Researcher: The target is bacterial ribosome-recycling factor.

Target sequence: MIENLTEKTEARMSKSLESLAKSLKRLRTGRAHPALIDHLLIDYYGTKTPISQMATITTEDARTLNIAVWDKSALKIVEKAILEGNLGLTPKVTGTNLKIPVPAMTQERRKELIKQLKNEAEQAKVAVRNIRRDLLALIKEEQKSKNITEDDERKNSEIVQKITDKNVNNIDEMIKLKESEILEI

Starting minibinder: SSPYSNGSTAQMIKAMRETVKKGFKPQIILILKNMIAHAKEDLRTASGKERKQLKKFIKKLEKLLKKLQQ

Predicted complex (target, then binder):
């Protein structure tokens, strides 16, 4: 009898889904959000000051940040800090505000992300299917060695298949959600 | 929109109060003192509607500063 088959099957397959989840987090959407910049430190009159403590950061639209620096004498220092921060952001001074375009998702980038998304999904499904293959072979060998009956082999194989189907469905759901996010932008 | 408008100033003061609640009162006091000084300098050459907006702006900042220094 293969002990803890359900738990072992789920544990092995969940590692493949964890890897997929990490890969999906690396796919940036390019949407403007204050978190992109609110950590940046500004040298304000000798004190290292987070930009969020000296400016109001808002989104003007999905691809533009607006930074209203409270003390206008610090506008140039804040602009310089953003440029030097290696964030890939180019502020434009507009009156007493800074406008920061966040690079738009181009059609080419969108296609690339969707292709990458589908490739990651297929890799995760292959990993899950390989685990299924290995476990079915183990179950078959246990029956051939007479450690389990033919009926036990059938029941254990059904368990492995059921868990496989659940994980493939989870992969499909993860991909559907991410694709919708990419297409919305 | 003018940086001295009522709506813009109210949003800014709200953000400053939240920053004070997070424990950064000395930083906000420094910022307020600098902003008041700059606004008073601008007032010396302002006229008409701009002058009235600046006076209201300075008054609101001084009120907040006084409250924080108690």

Modeller: All structures and effects here come from computation, and none is measured in an experiment.

Researcher: On the binder's second helix, H38 hydrogen-bonds to target D71. What does H38N do?

Modeller: The predicted effect is neutral, so the starting design stays. Asparagine keeps the bond to target D71 and adds one to S73, apparently replacing histidine without any net gain.

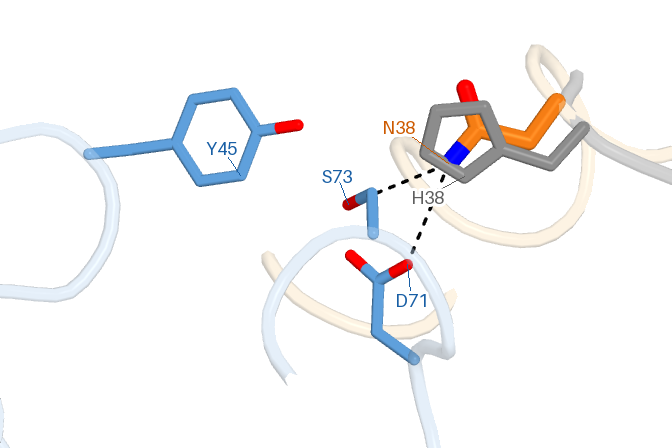
H38N is shown with the old side chain in gray, the new one in orange, and target Y45, D71 and S73 in blue. In every panel, a dashed line is a polar contact in that particular model; a bond that most other predictions lack is treated as absent in the text.

Researcher: L30N/M35E/H38N also changes two other residues on that helix: L30, which rests on target Y44, and M35, which lies against target W70 and D71. How does it fare?

Modeller: It is expected to be a far weaker binder, and no reliable bound structure emerges. Since H38N alone is neutral, suspicion falls on the other mutations, which remove hydrophobic cover from aromatic rings and put a negative charge near target D71.

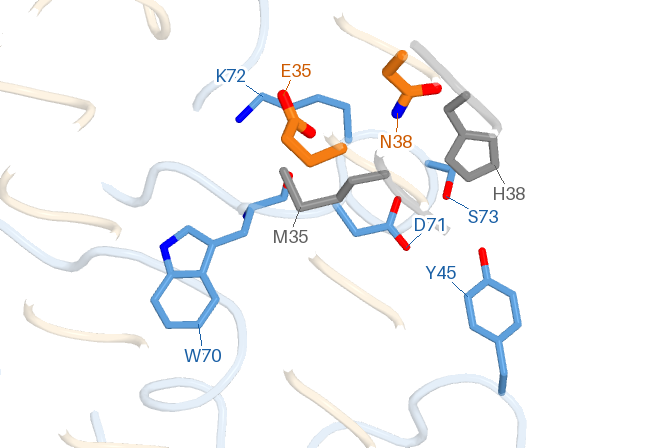
H38N and M35E appear beside target W70, D71 and K72.

Researcher: Binder Y4, in a loop, hydrogen-bonds to target K72, and M12, on the first helix, touches target W70. What about Y4F/M12I/H38D?

Modeller: The predicted effect is strongly negative. I12 still meets target W70, but F4 has no lasting contact, and D38 only grazes target K72. Phenylalanine lacks tyrosine's hydroxyl, and aspartate may be repelled by target D71, though these effects cannot be separated.

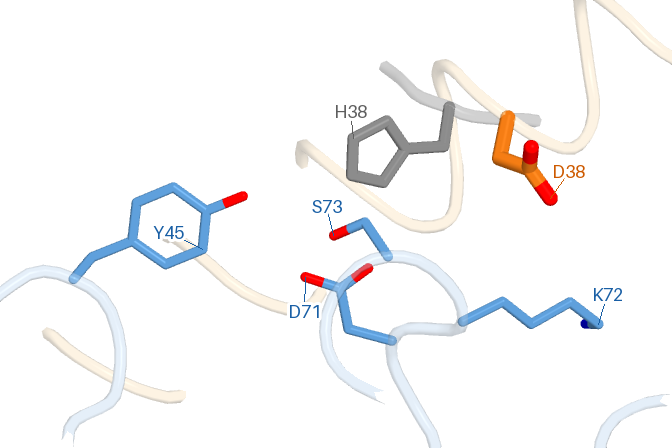
H38D is shown with target D71, K72 and S73.

Researcher: And Y4N/F24W/L30A? Binder F24, on the second helix, sits against target Q53, while Y4 and L30 meet target K72 and Y44.

Modeller: This design is expected to be a weaker binder. W24 reaches target P50 as well as Q53, but N4 loses hold of the target and A30 scarcely reaches Y44. The shorter side chains may give up more than tryptophan can supply.

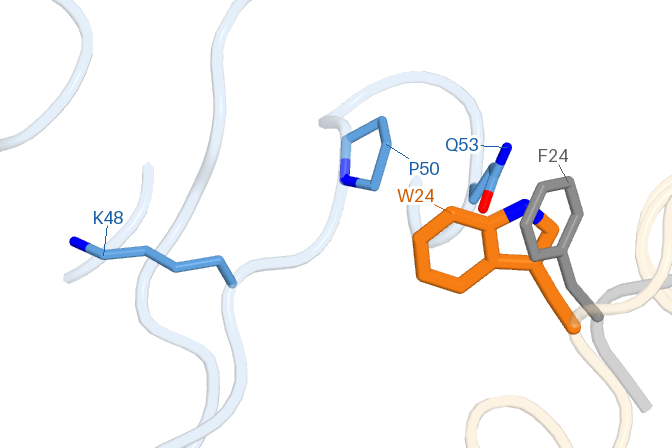
F24W appears with target K48, P50 and Q53.

Researcher: What if the ring facing target Q53 changes alone, as F24Y?

Modeller: Essentially no change is predicted. Tyrosine contacts target P50 and Q53, and binder T19 gains a hydrogen bond to Q53, while binder Q27 lets go of target T49. The site seems to accept either ring.

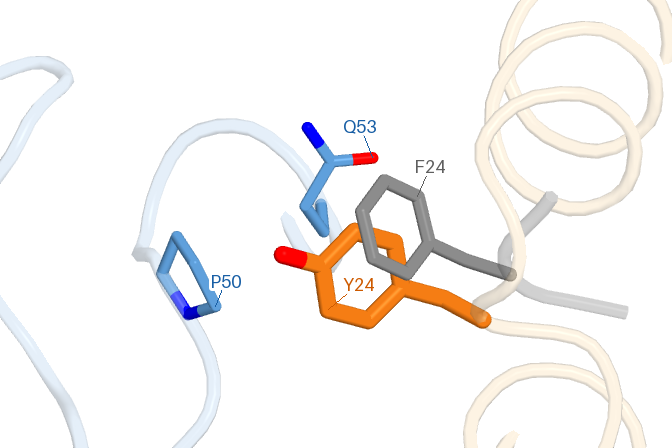
F24Y is shown beside target P50 and Q53.

Researcher: F24W/Q27E/I31V changes that ring and two more second-helix residues. Q27 touches and hydrogen-bonds to target T49, and I31 nestles among target Y44, M54 and W70. What happens?

Modeller: A much weaker binder is expected, with no dependable placement on the target. Valine may underfill that hydrophobic site, but the new charge or the larger ring could also be responsible.

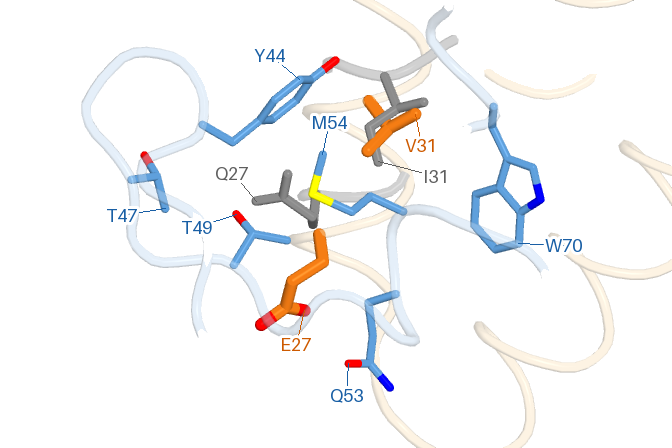
I31V and Q27E are drawn with target Y44, T49, M54 and W70.

Researcher: In Y4F/H38K/Q53I, the first two positions start with hydrogen bonds to target K72 and D71. The binder's own Q53, on its third helix, has no stable target contact. What is predicted?

Modeller: The effect is strongly negative, and the bound arrangement is uncertain. Lysine might seem a good partner for target D71, but it could also be repelled by neighbouring K72. This design does not isolate that possibility.

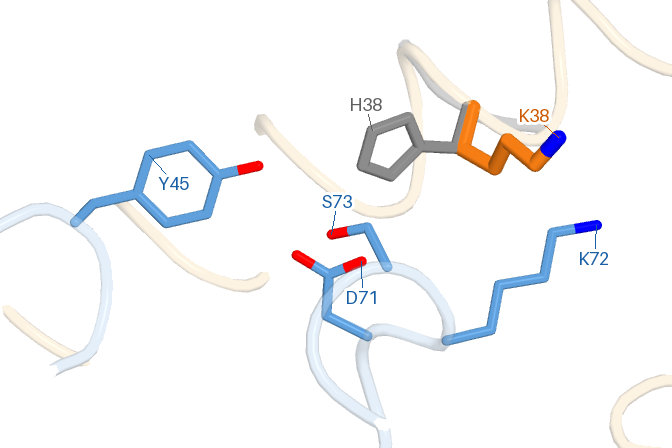
H38K is laid onto the earlier design's pose, near target D71 and K72.

Researcher: How about M12I/E18A/H38K? Binder M12 and H38 meet target W70 and D71, while E18, on the first helix, has no persistent target partner.

Modeller: It too is expected to be a far weaker binder, without a trustworthy model of the complex. Lysine is again a suspect, though branched isoleucine may also fit the target's tryptophan less well than flexible methionine.

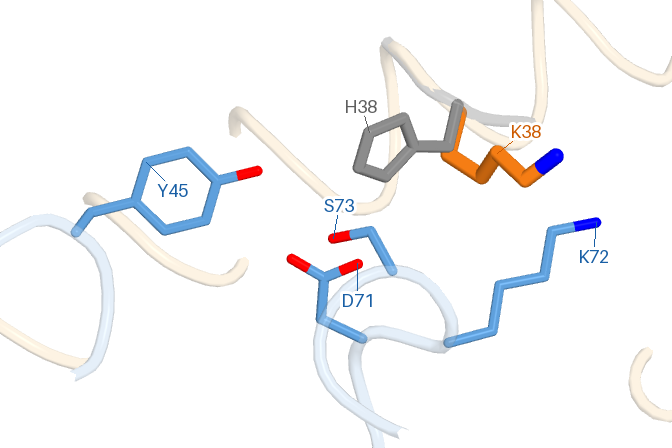
H38K is overlaid on the earlier design's pose, with target Y45, D71, K72 and S73.

Researcher: R17K/L30I/H38K alters the residues facing target Y44 and D71, plus first-helix R17, which makes no regular target contact. How does that compare?

Modeller: The predicted effect is again strongly negative, and the binder's position is unresolved. The other two swaps are chemically mild, which adds to the case against H38K, but that mutation has not appeared alone.

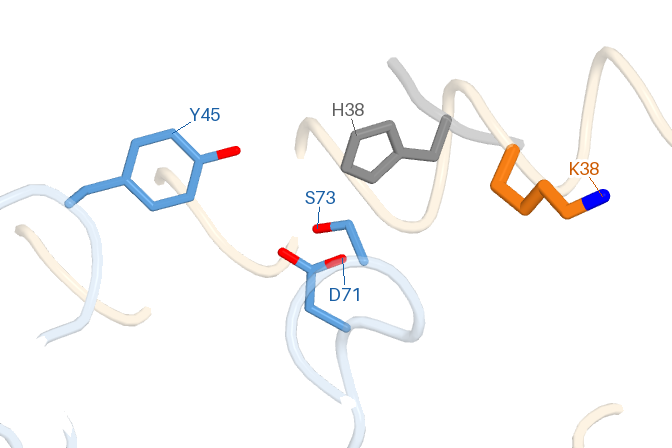
H38K appears beside target Y45, D71 and S73.

Researcher: Binder K56, on the third helix, has no lasting contact with the target. What does K56R do?

Modeller: Predicted binding is about the same. Arginine keeps the charge and also stays out of the interface, so the target probably sees little difference.

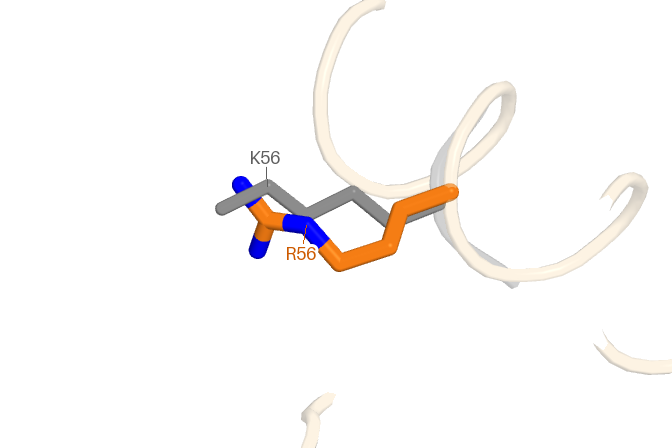
K56R is shown with no target residue close enough to draw.

Researcher: M16, on the binder's first helix, leans on target W70. What about M16A?

Modeller: The predicted effect is negative. Alanine only brushes W70, which suggests a loss of useful packing. Elsewhere, binder Q11 gains contact with target T56, Q27 shifts from target T49 to T47, and Y4 loses its bond to target K72.

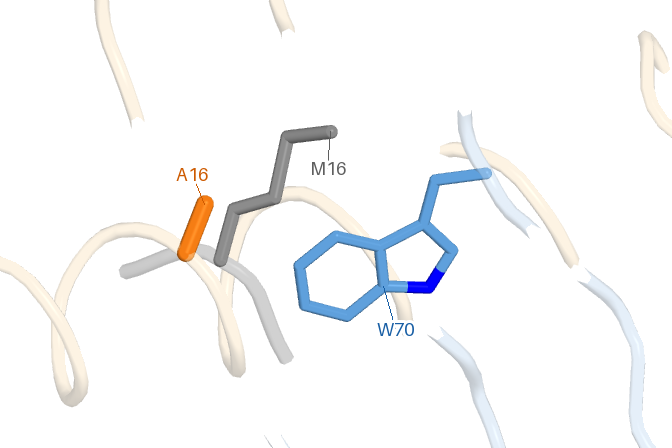
M16A is drawn next to target W70.

Researcher: Binder D42, on the second helix, forms a salt bridge with target K72. Y4 bonds to that same lysine, and F24 touches target Q53. How does Y4E/F24E/D42S fare?

Modeller: It is expected to be a much weaker binder, leaving the start as the best design so far. No convincing complex emerges. Serine cannot keep the salt bridge, and glutamate is a poor substitute for an aromatic ring, so several losses may add up.

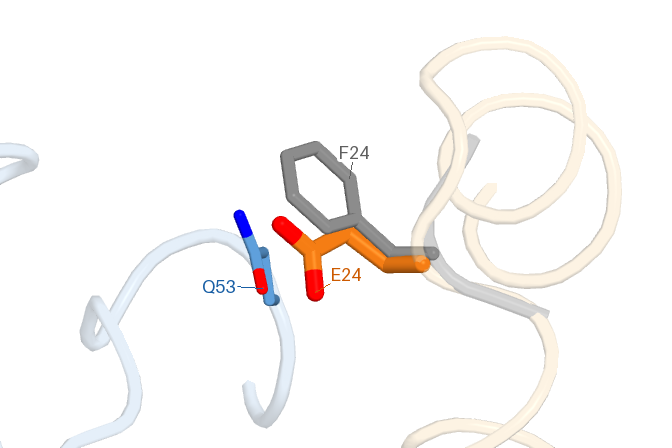
F24E is laid onto the earlier design's pose, beside target Q53.

Researcher: Binder M16, T19 and Q27 contact target W70, Q53 and T49, respectively. What comes of M16A/T19S/Q27V?

Modeller: The predicted effect is positive, and this becomes the best design so far, with all three mutations carried forward. V27 fits against target Y44, T47 and T49, S19 touches and hydrogen-bonds to target Q53, and A16 now sits against W70. Binder F24, N34 and H38 gain contacts with target P50, D71 and K72, respectively, while Y4 loses target K72 and N34 loses target Y45.

Because M16A alone is unfavourable, its companions probably compensate for it or change how it fits. Smaller side chains together may let the helices settle closer, with valine offering a nonpolar surface to the target's tyrosine and threonines.

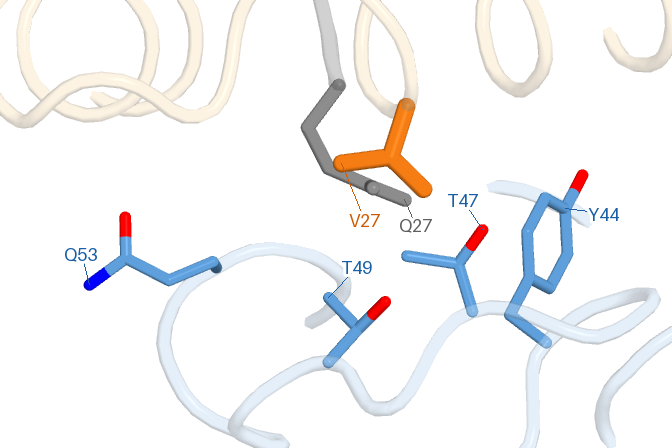
Q27V is shown among target Y44, T47, T49 and Q53.

Researcher: From there, what does S19T/F24M/I28S do? S19 bonds to target Q53, F24 lies against target P50 and Q53, and second-helix I28 just grazes target Q53 and W70.

Modeller: A far weaker binder is expected, with no reliable bound geometry. Threonine is tolerated at binder position 19 in the starting design, so losing the aromatic ring or the hydrophobic isoleucine seems the likelier cause.

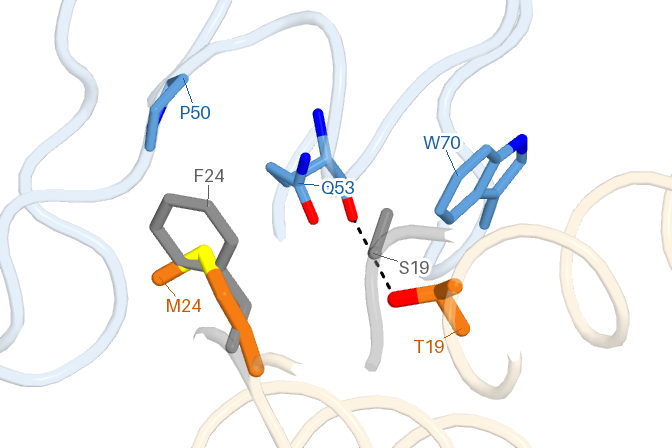
S19T and F24M appear with target P50, Q53 and W70.

Researcher: And L61V, at a position on the binder's third helix with no consistent target contact?

Modeller: The predicted effect is neutral, and the mutation is not kept. Valine does not engage the target either, and the fold presumably tolerates the smaller side chain.

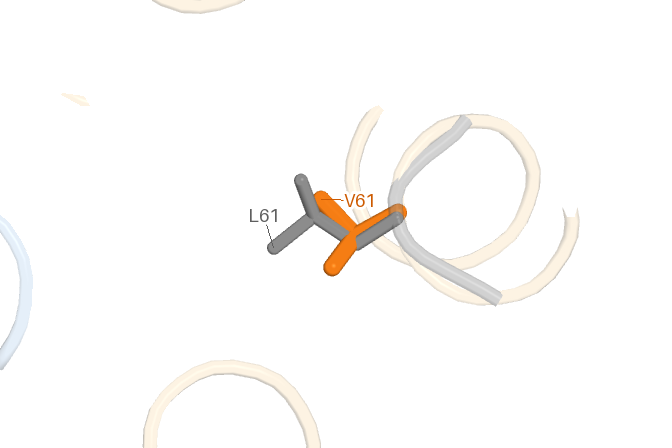
L61V is shown without any target residue near enough to draw.

Researcher: Binder M12 touches target W70, L30 now covers target Y44 and Y45, and second-helix N34 hydrogen-bonds to target Y44 and D71. What about M12S/L30V/N34Y?

Modeller: The predicted effect is strongly negative, and the binder cannot be placed with confidence. Serine and valine probably reduce packing on the target's rings, while bulky tyrosine is unlikely to reproduce asparagine's hydrogen bonds. Any of these could contribute.

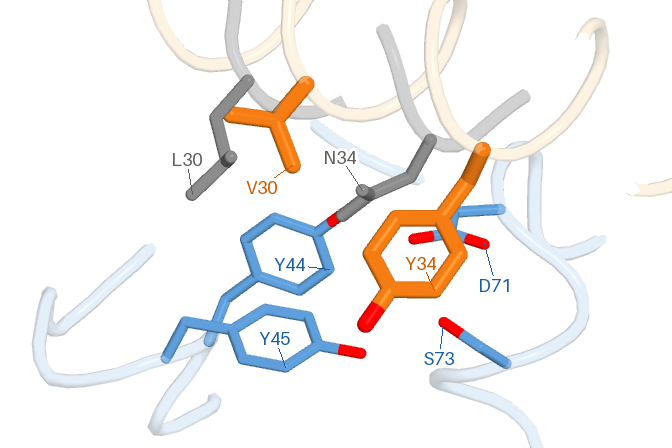
N34Y and L30V are overlaid on the earlier design's pose, near target Y44, Y45 and D71.

Researcher: A15, on the binder's first helix, rests against target W70. What does A15L do?

Modeller: This design is expected to be a stronger binder and becomes the best design so far. Leucine keeps the contact with target W70 and extends to T56, probably filling space that alanine leaves empty. Here the gain can be assigned to a single mutation.

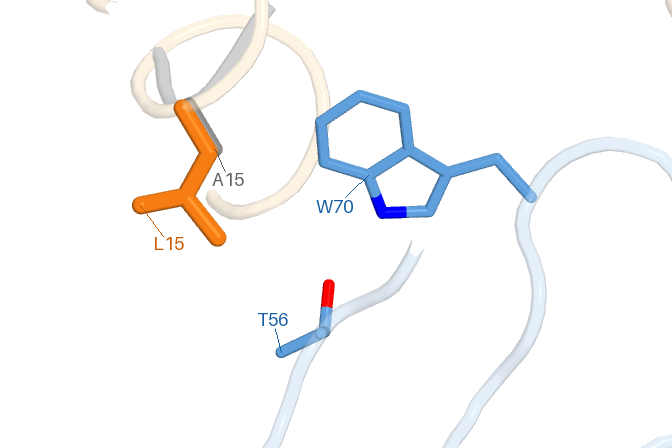
A15L is drawn with target T56 and W70.

Researcher: Which design is best overall?

Modeller: The one carrying A15L/M16A/T19S/Q27V. It has a confidently predicted interface and is expected to be a far stronger binder than the start.

Final sequence: SSPYSNGSTAQMIKLARESVKKGFKPVIILILKNMIAHAKEDLRTASGKERKQLKKFIKKLEKLLKKLQQ

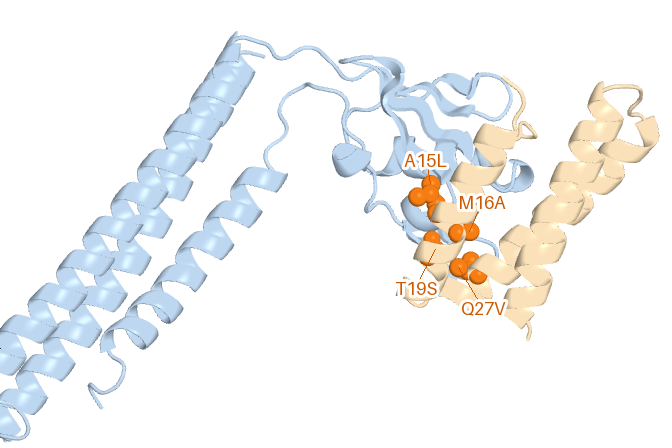
The whole final complex shows the target in pale blue and the binder in pale orange, with side chains that differ from the start as orange spheres.

Researcher: What does this target want from a binder?

Modeller: The predictions favor hydrophobic cover for target W70 and Y44, supplied by the binder's first two helices. Binder M12, L15, A16 and M35 surround W70, V27 and L30 meet Y44, and I31 spans both. Size depends on position: leucine improves on alanine at binder position 15, whereas alanine at 16 is favored only in company with S19 and V27.

Around that patch, they favor an aromatic ring, phenylalanine or tyrosine, at binder position 24, and polar side chains matched to their partners. Binder S19 bonds to target Q53, N34 to target Y44 and D71, and histidine or asparagine at 38 to target D71, while D42 pairs with target K72.

They argue against a charge of either sign at binder position 38, glutamate at 24 or 35, and smaller or polar replacements at 12, 30 and 31, although these warnings all come from combined mutations. Conservative swaps on the third helix, away from the target, bring no predicted gain.